Biochemist: A loop tryptophan stands out at this site, alongside a hydrophobic stretch of strands and a helix. The target is an SDR family oxidoreductase from Actinomycetes, and the binder is a 69-residue minibinder.

The target sequence is: MTILVTGSRGKVGSALVTLLHRQGLRVRAGSASPGDLTFPADVETVRCALDDPSTFPAALDSVTSVFLYAEPSHTDAFVAQAHAAGVGHIVLLSSSAVMSSDAADNPIAASHLLAEQALAAGPVEATVLRPERSRATPSSGRVRCARPAPWTCRTRRATATRSMRTTSRGWRRQCSPGRDHAAAPTI

The starting binder is: SAERMERMLREFRREFFAGAGGGDEILEAVADFRIILEFTPIVNPPTPEEVPAYNRIFDLLEEARRAAQ

In silico complex, binder last:
Amino acid sequence: MTILVTGSRGKVGSALVTLLHRQGLRVRAGSASPGDLTFPADVETVRCALDDPSTFPAALDSVTSVFLYAEPSHTDAFVAQAHAAGVGHIVLLSSSAVMSSDAADNPIAASHLLAEQALAAGPVEATVLRPERSRATPSSGRVRCARPAPWTCRTRRATATRSMRTTSRGWRRQCSPGRDHAAAPTI
Amino acid sequence: SAERMERMLREFRREFFAGAGGGDEILEAVADFRIILEFTPIVNPPTPEEVPAYNRIFDLLEEARRAAQ
Repeated sequence: MTILVTGSRGKVGSALVTLLHRQGLRVRAGSASPGDLTFPADVETVRCALDDPSTFPAALDSVTSVFLYAEPSHTDAFVAQAHAAGVGHIVLLSSSAVMSSDAADNPIAASHLLAEQALAAGPVEATVLRPERSRATPSSGRVRCARPAPWTCRTRRATATRSMRTTSRGWRRQCSPGRDHAAAPTI
Repeated sequence: SAERMERMLREFRREFFAGAGGGDEILEAVADFRIILEFTPIVNPPTPEEVPAYNRIFDLLEEARRAAQ
């Protein structure tokens, strides 16, 4: 069971690798430039350049879960390789900017939306995270599954029709189509 | 137990807030750590005993966000 973290040179990616490693999880640190990574020697590193699909097979070999940052140029190829490798879950780091009414005219939001769309069209179960970084934006990102059992029922944030869907905010339990799900983004 | 959640909270304070000089840096740290809190339970789910402490970390993030505005 190996977790691939893409963008491991970034602040979030490097912190995530360090935290997962300290929790005793097997993590692979992926970067376009792995020679610059400064993790402990027992952390596996690999070249994973999201604009270079030739790097995907080695990066995804034996991987069960992926932390993916948004780079739309080859997201479809990435998801196809992840599927072939048996990856069970991809979590995409997107942006709250994709939720604005003018997102298609915003190059940053459009880029993230393209990555979201390629991921959603693919065969791998996915979760989309859309962090809000705005100074004036009210925060309502509390985990909606605050009930004692939501983590025993694999929860997903969904904005669409199938169990492999993504969501904009919070967590939602994906246990029952009878709608006992904790819906996101209800706060 | 809640020991894992307490370690995450200490690490959050040390790694993301200890050098933050202003409100904008604090808002970025809150956003960054929220991403980690959203990802971690997918690959390492909290136990039922850990859920209350896990959700308390989200409350502390909201406190930090409001204080930084």

Structural biologist: That tryptophan is target W151. The binder's second helix lies across the strands, while its first meets the target helix. Every structure here is computed, and every gain, loss or lack of change is an estimate rather than a measurement.

Biochemist: What happens in the first trial, with A31→M, T40→V and P41→D?

Structural biologist: Predicted binding is improved, and this becomes the working design. M31 keeps the contact with target R133 and also reaches P131. D41 trades packing against target W151 and W171 for a salt bridge to R157, while V40, like the threonine, only grazes the target. The binder also shifts, and no single mutation can take the credit.

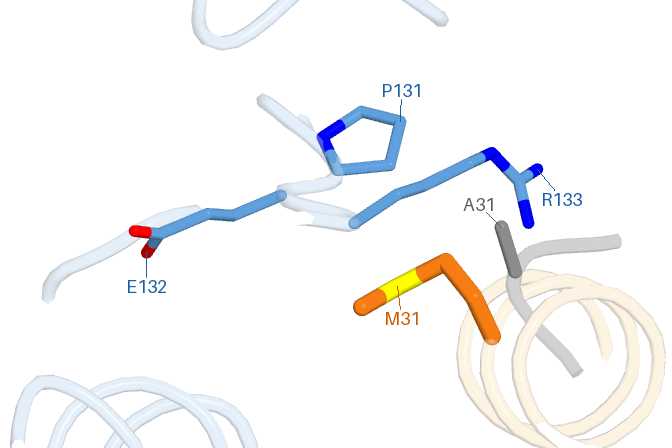
A31→M beside target P131, E132 and R133, with the old side chain gray, the new one orange and target residues blue. Dashes in these pictures mark polar contacts in a single prediction; the discussion ignores those that don't recur across predictions.

Biochemist: What about Y54→L, in the third helix?

Structural biologist: Predicted binding is essentially unchanged, so tyrosine stays. In the current arrangement, neither side chain makes a lasting target contact, which may explain the indifference.

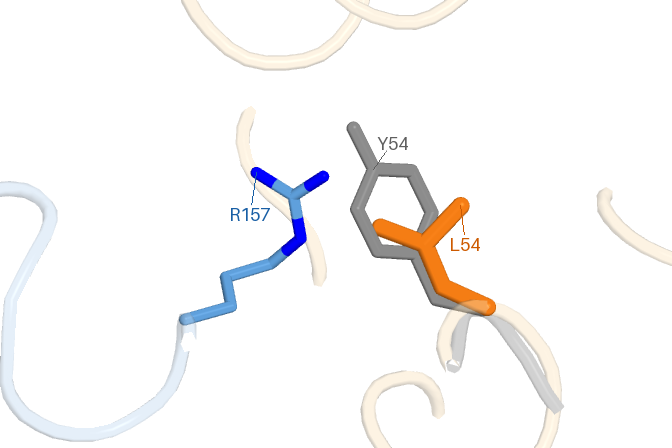
Y54→L near target R157, with the old binder laid onto the new pose.

Biochemist: And E11→D, in the first helix?

Structural biologist: It is computed to be about neutral and is not kept. The shorter acid still touches target L19 and forms the salt bridge with R22.

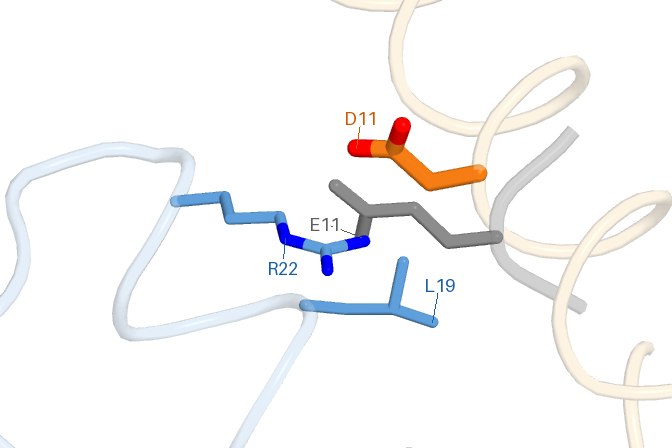
E11→D with target L19 and R22.

Biochemist: How do L27→R, D32→Y, I35→V and F39→M fare together?

Structural biologist: They are predicted to weaken binding and are dropped. In this second-helix set, Y32 gives up salt bridges to target K11 and R133. M39 retains target L16, F67 and V91 but loses I3, L20 and V66. V35 keeps the isoleucine's partners, and position 27 stays out of contact. Lost charge pairing or thinner packing could be responsible.

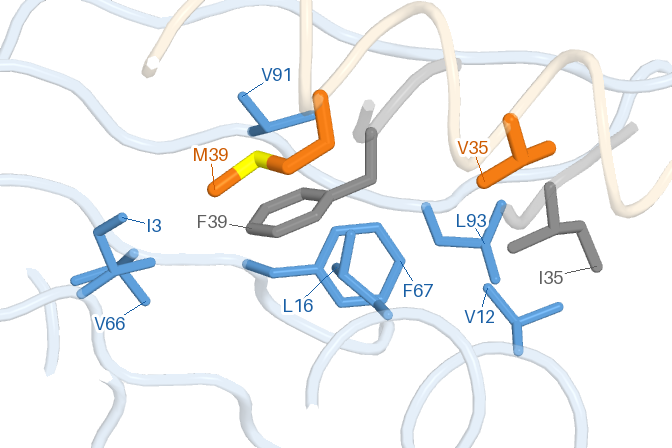
F39→M and I35→V among target I3, V12, L16, V66, F67, V91 and L93.

Biochemist: What does E38→M do?

Structural biologist: It leaves predicted binding about where it was, and E38 remains. Methionine keeps this second-helix position against target L129 and adds W151, but binder I36 loses target L19, so the changes may offset each other.

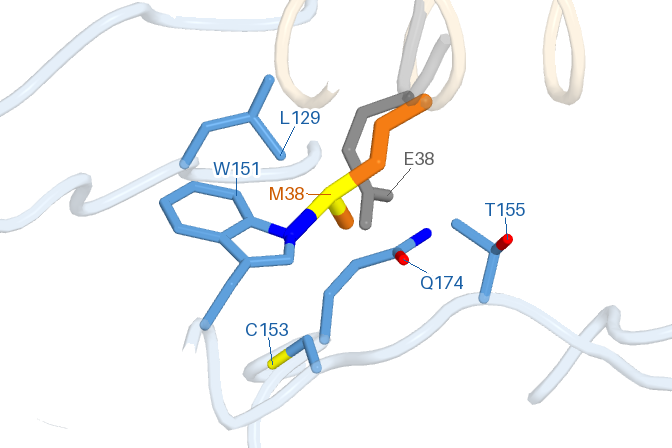
E38→M near target L129, W151 and C153, with the old binder superposed on the new pose.

Biochemist: And Y54→P, N55→G and F58→N?

Structural biologist: That variant is expected to be a much weaker binder and is set aside. None of these positions holds a target contact before or after, so direct contacts don't explain it. Proline and glycine both tend to destabilize helices, and the binder's third helix may suffer.

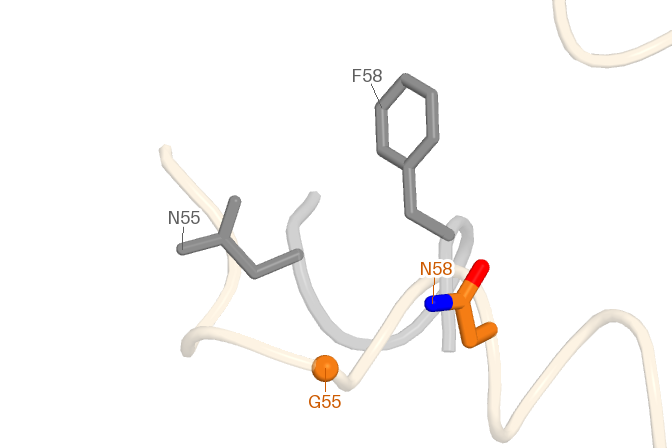
N55→G and F58→N, with the old binder laid onto the new pose and no target residue near enough to draw.

Biochemist: What comes of E38→P, N55→D and F58→L?

Structural biologist: Predicted binding is sharply reduced, so the working design stands. P38 only brushes target L129, where glutamate rested against it. D55 skims target R165, and L58 has no regular partner. A proline within the main binding helix is a plausible cause, though it isn't tested alone.

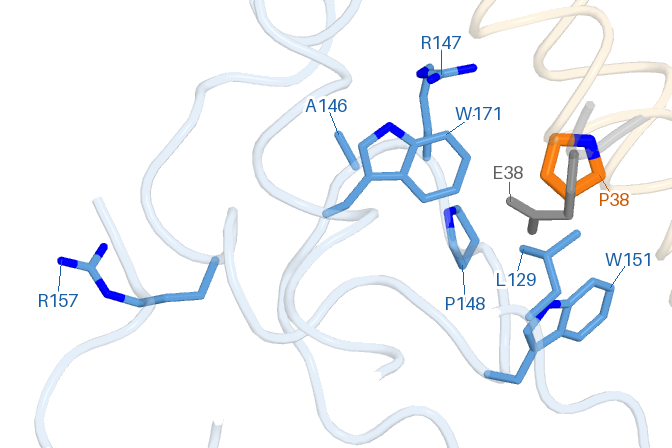
E38→P with surrounding target residues, including L129, W151 and W171.

Biochemist: What about I42→A?

Structural biologist: It is computed to be unfavorable, and isoleucine stays. Near the end of the second helix, I42 lies against target strand residues H89 and T127, which alanine hardly reaches. Binder V43 also loses target I3. This spot seems to need more hydrophobic bulk than a methyl group.

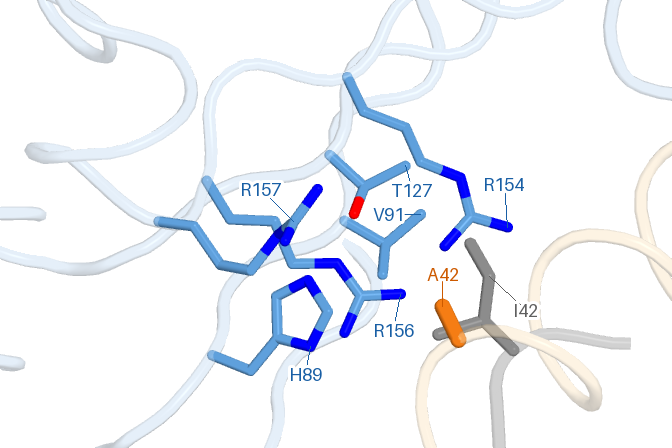
I42→A with nearby target residues, including H89, V91 and T127.

Biochemist: How does E11→L fare?

Structural biologist: No real change in binding is predicted, and it isn't adopted. Leucine keeps target L19 but gives up the salt bridge to R22, suggesting that this charge pair is dispensable.

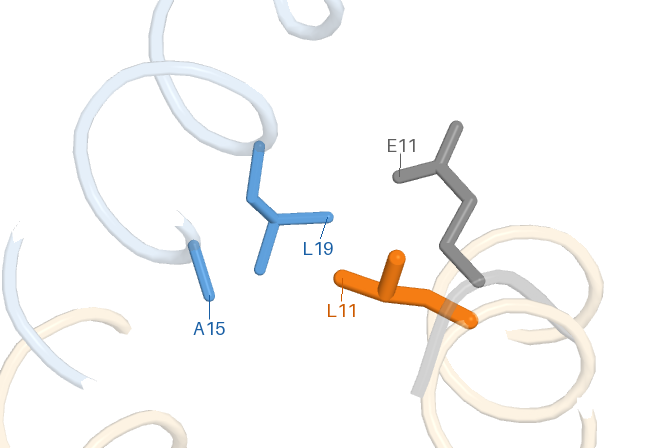
E11→L beside target A15 and L19, with the old binder overlaid on the new pose.

Biochemist: And E11→F?

Structural biologist: This mutation is predicted to strengthen binding and joins the working design. Phenylalanine also forfeits the bridge to target R22, but covers A15, T18 and L19 along the target helix. Since glutamate, aspartate and leucine fare alike, the ring's broader coverage probably matters more than simply removing the charge.

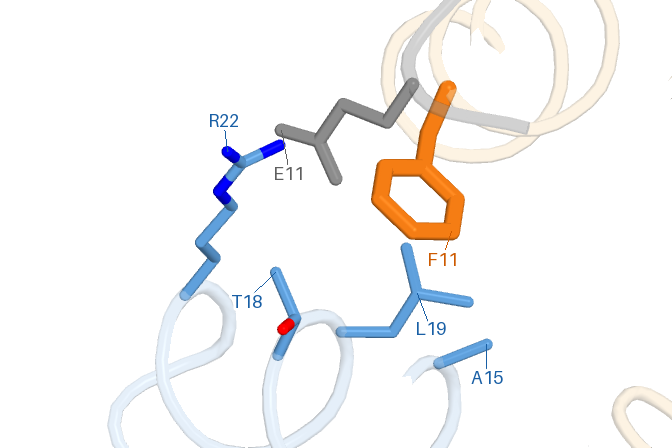
E11→F with target A15, T18, L19 and R22.

Biochemist: What happens with M31→A, I35→V, D41→A and Y54→L?

Structural biologist: The variant is predicted to bind more tightly, and all four are carried forward. Going into this trial, D41 pairs with target R154 and R162, and Y54 hydrogen-bonds to R154. A41 and L54 both settle against target W151 instead, and binder P48 gains target C153. A31 keeps only target R133 from methionine's wider reach, while V35 retains target F67, L93 and P131. Nonpolar packing around the tryptophan may drive the gain, but the mutations aren't separated.

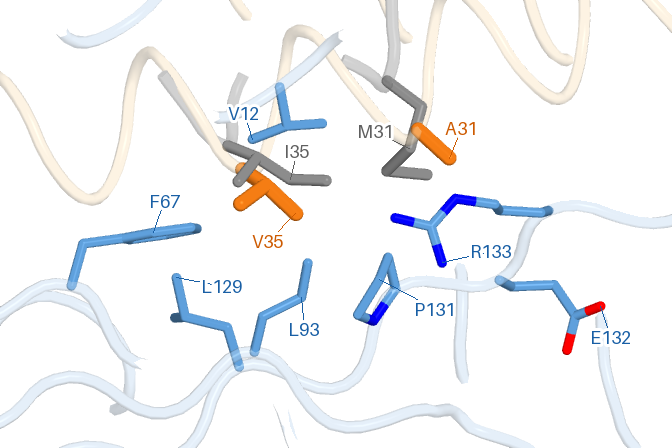
I35→V and M31→A with target residues including F67, L93, P131 and R133.

Biochemist: What about R4→Y, V43→G, N55→E and R65→D?

Structural biologist: They are computed to be strongly unfavorable and are discarded. Y4 loses arginine's hydrogen bond to target Q23, and G43 loses target I3. E55 no longer sits against target P150 and W151 or bonds to the tryptophan's backbone, as N55 now does in the working design. A new salt bridge from D65 to target R144 apparently cannot compensate.

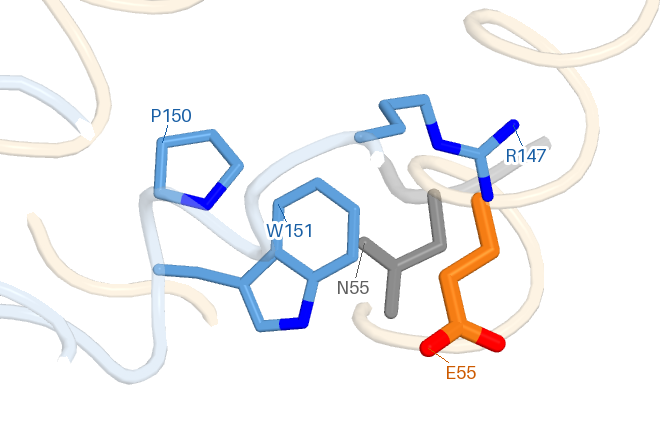
N55→E near target R147, P150 and W151.

Biochemist: And R4→V by itself?

Structural biologist: Predicted binding is greatly reduced, so R4 stays. From the first helix, arginine both lies against target Q23 and hydrogen-bonds to it, and valine does neither. This single mutation shows that the position matters, probably through arginine's reach and polar tip.

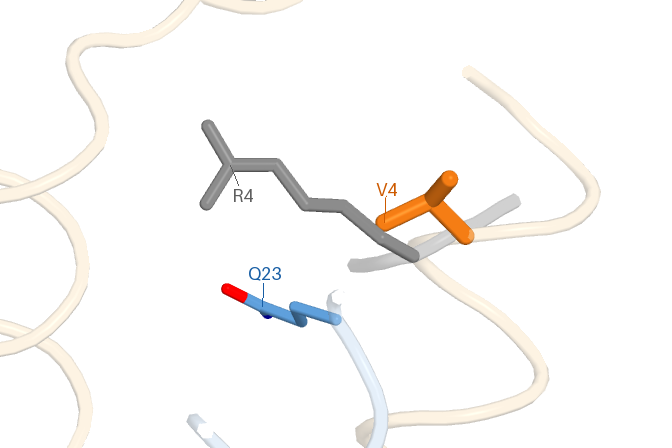
R4→V with target Q23.

Biochemist: How do R4→A, G23→Q, F33→D and P45→E fare?

Structural biologist: The result is expected to be a far weaker binder and isn't kept. It cannot be placed reliably on the target, so its contacts are unknown. The set removes the arginine that bonds to target Q23 and the ring that touches L19, either of which could matter. Binder G23 and P45 have little or no contact to lose.

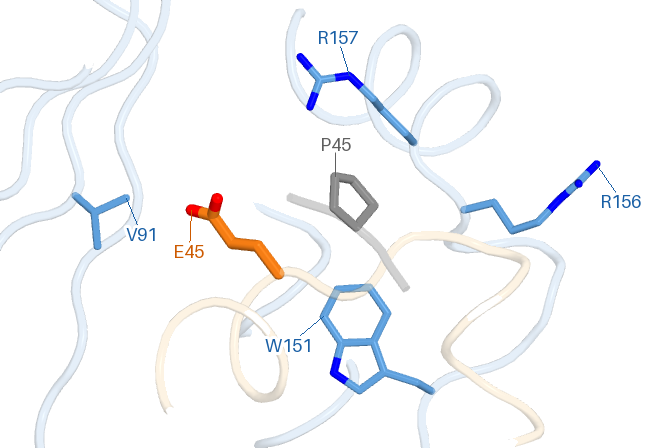
P45→E near target V91, W151, R156 and R157, with the variant laid onto the earlier design's pose.

Biochemist: What do E28→Q, F39→V, P48→Q and F58→S do?

Structural biologist: Predicted binding is roughly unchanged, and the working design stays. V39 keeps only target L16 and F67 from the ring's broad footprint, and S58 largely lets go of target W151. Q48 still meets target C153, and position 28 remains marginal. New contacts elsewhere, such as binder M8 with target L19, may compensate. In this combination, at least, neither phenylalanine is indispensable.

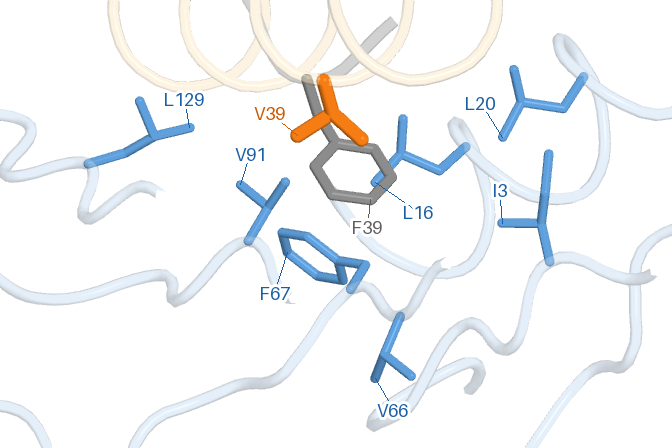
F39→V among target I3, L16, L20, V66, F67, V91 and L129.

Biochemist: And F16→R, V35→L and F39→E?

Structural biologist: They are predicted to weaken binding severely and are left behind. No dependable arrangement emerges for this variant. In the working design, F16 rests on target K11 and A15, while V35 and F39 cover the hydrophobic patch around target F67. Burying glutamate there would probably be costly, although the other mutations may contribute.

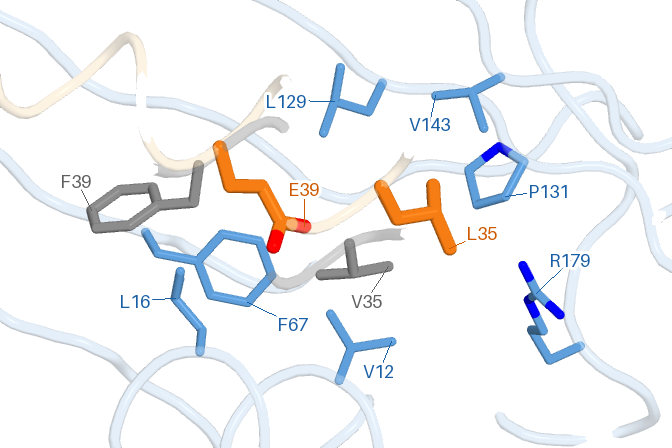
F39→E and V35→L with target residues including V12, L16, F67 and P131.

Biochemist: What about E15→W, I36→L, A68→E and Q69→R?

Structural biologist: This variant is predicted to bind much more weakly, so none is retained. W15 touches target A15 but loses a backbone hydrogen bond to K11, and L36 loses target V12. E68 keeps its backbone bond to target R135, while R69 exchanges its hydrogen bonds to target R135 and A136 for one to T137 and a salt bridge to E132. Binder R4 also parts from target Q23. The losses seem to outweigh the gains, with no single cause evident.

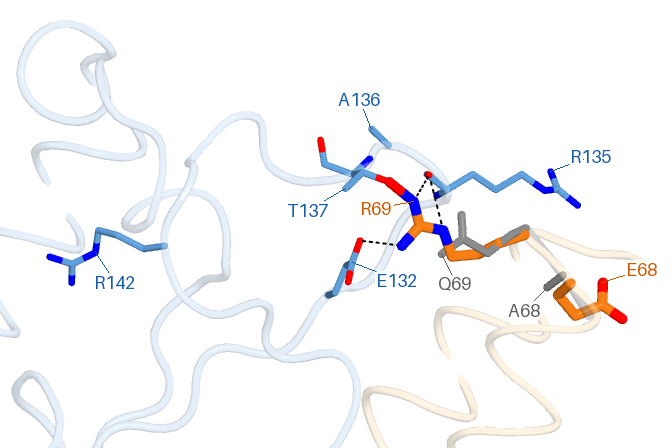
Q69→R and A68→E with target E132, R135, A136, T137 and R142.

Biochemist: What does E38→R do?

Structural biologist: Its computed effect is about neutral, and it isn't taken up. Arginine lies against target L129 just as glutamate does. With methionine also tolerated earlier, charge appears to matter little here.

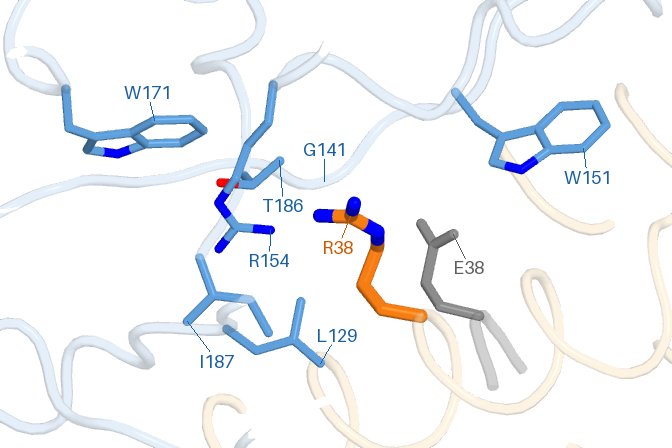
E38→R with target residues including L129, W151, R154 and W171.

Biochemist: Which design is best overall?

Structural biologist: The one from the eleventh trial, predicted to bind far more tightly than the start. Its net mutations are E11→F, I35→V, T40→V, P41→A and Y54→L, with position 31 back at alanine.

Its sequence is: SAERMERMLRFFRREFFAGAGGGDEILEAVADFRVILEFVAIVNPPTPEEVPALNRIFDLLEEARRAAQ

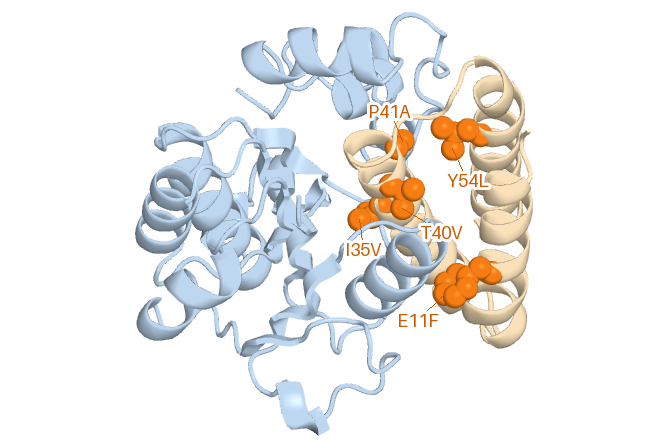
The whole final complex, with the target pale blue, the binder pale orange and side chains that differ from the start as orange spheres.

Biochemist: So what does this target want from a binder?

Structural biologist: The predictions favor a nonpolar face on the second helix, with binder V35, I36, F39, I42 and V43 covering the target's strands and adjoining helix. Single mutations give the clearest preferences: arginine at binder position 4 to reach target Q23, an aromatic ring at 11 against the target helix, and isoleucine's bulk at 42.

On less direct evidence, they favor surrounding target W151 with nonpolar side chains such as binder A41 and L54, while N55 bonds to its backbone. The best design also pairs binder D24 and D32 with target R135 and R133, respectively. Binder position 38 accepts long side chains regardless of charge, and 39 can be valine in at least one combination.

The predictions argue against shortening binder R4 or I42. Judging only from combined mutations, they also discourage putting proline or glycine within the second and third helices, replacing N55, or pointing a charge into the target's hydrophobic patch.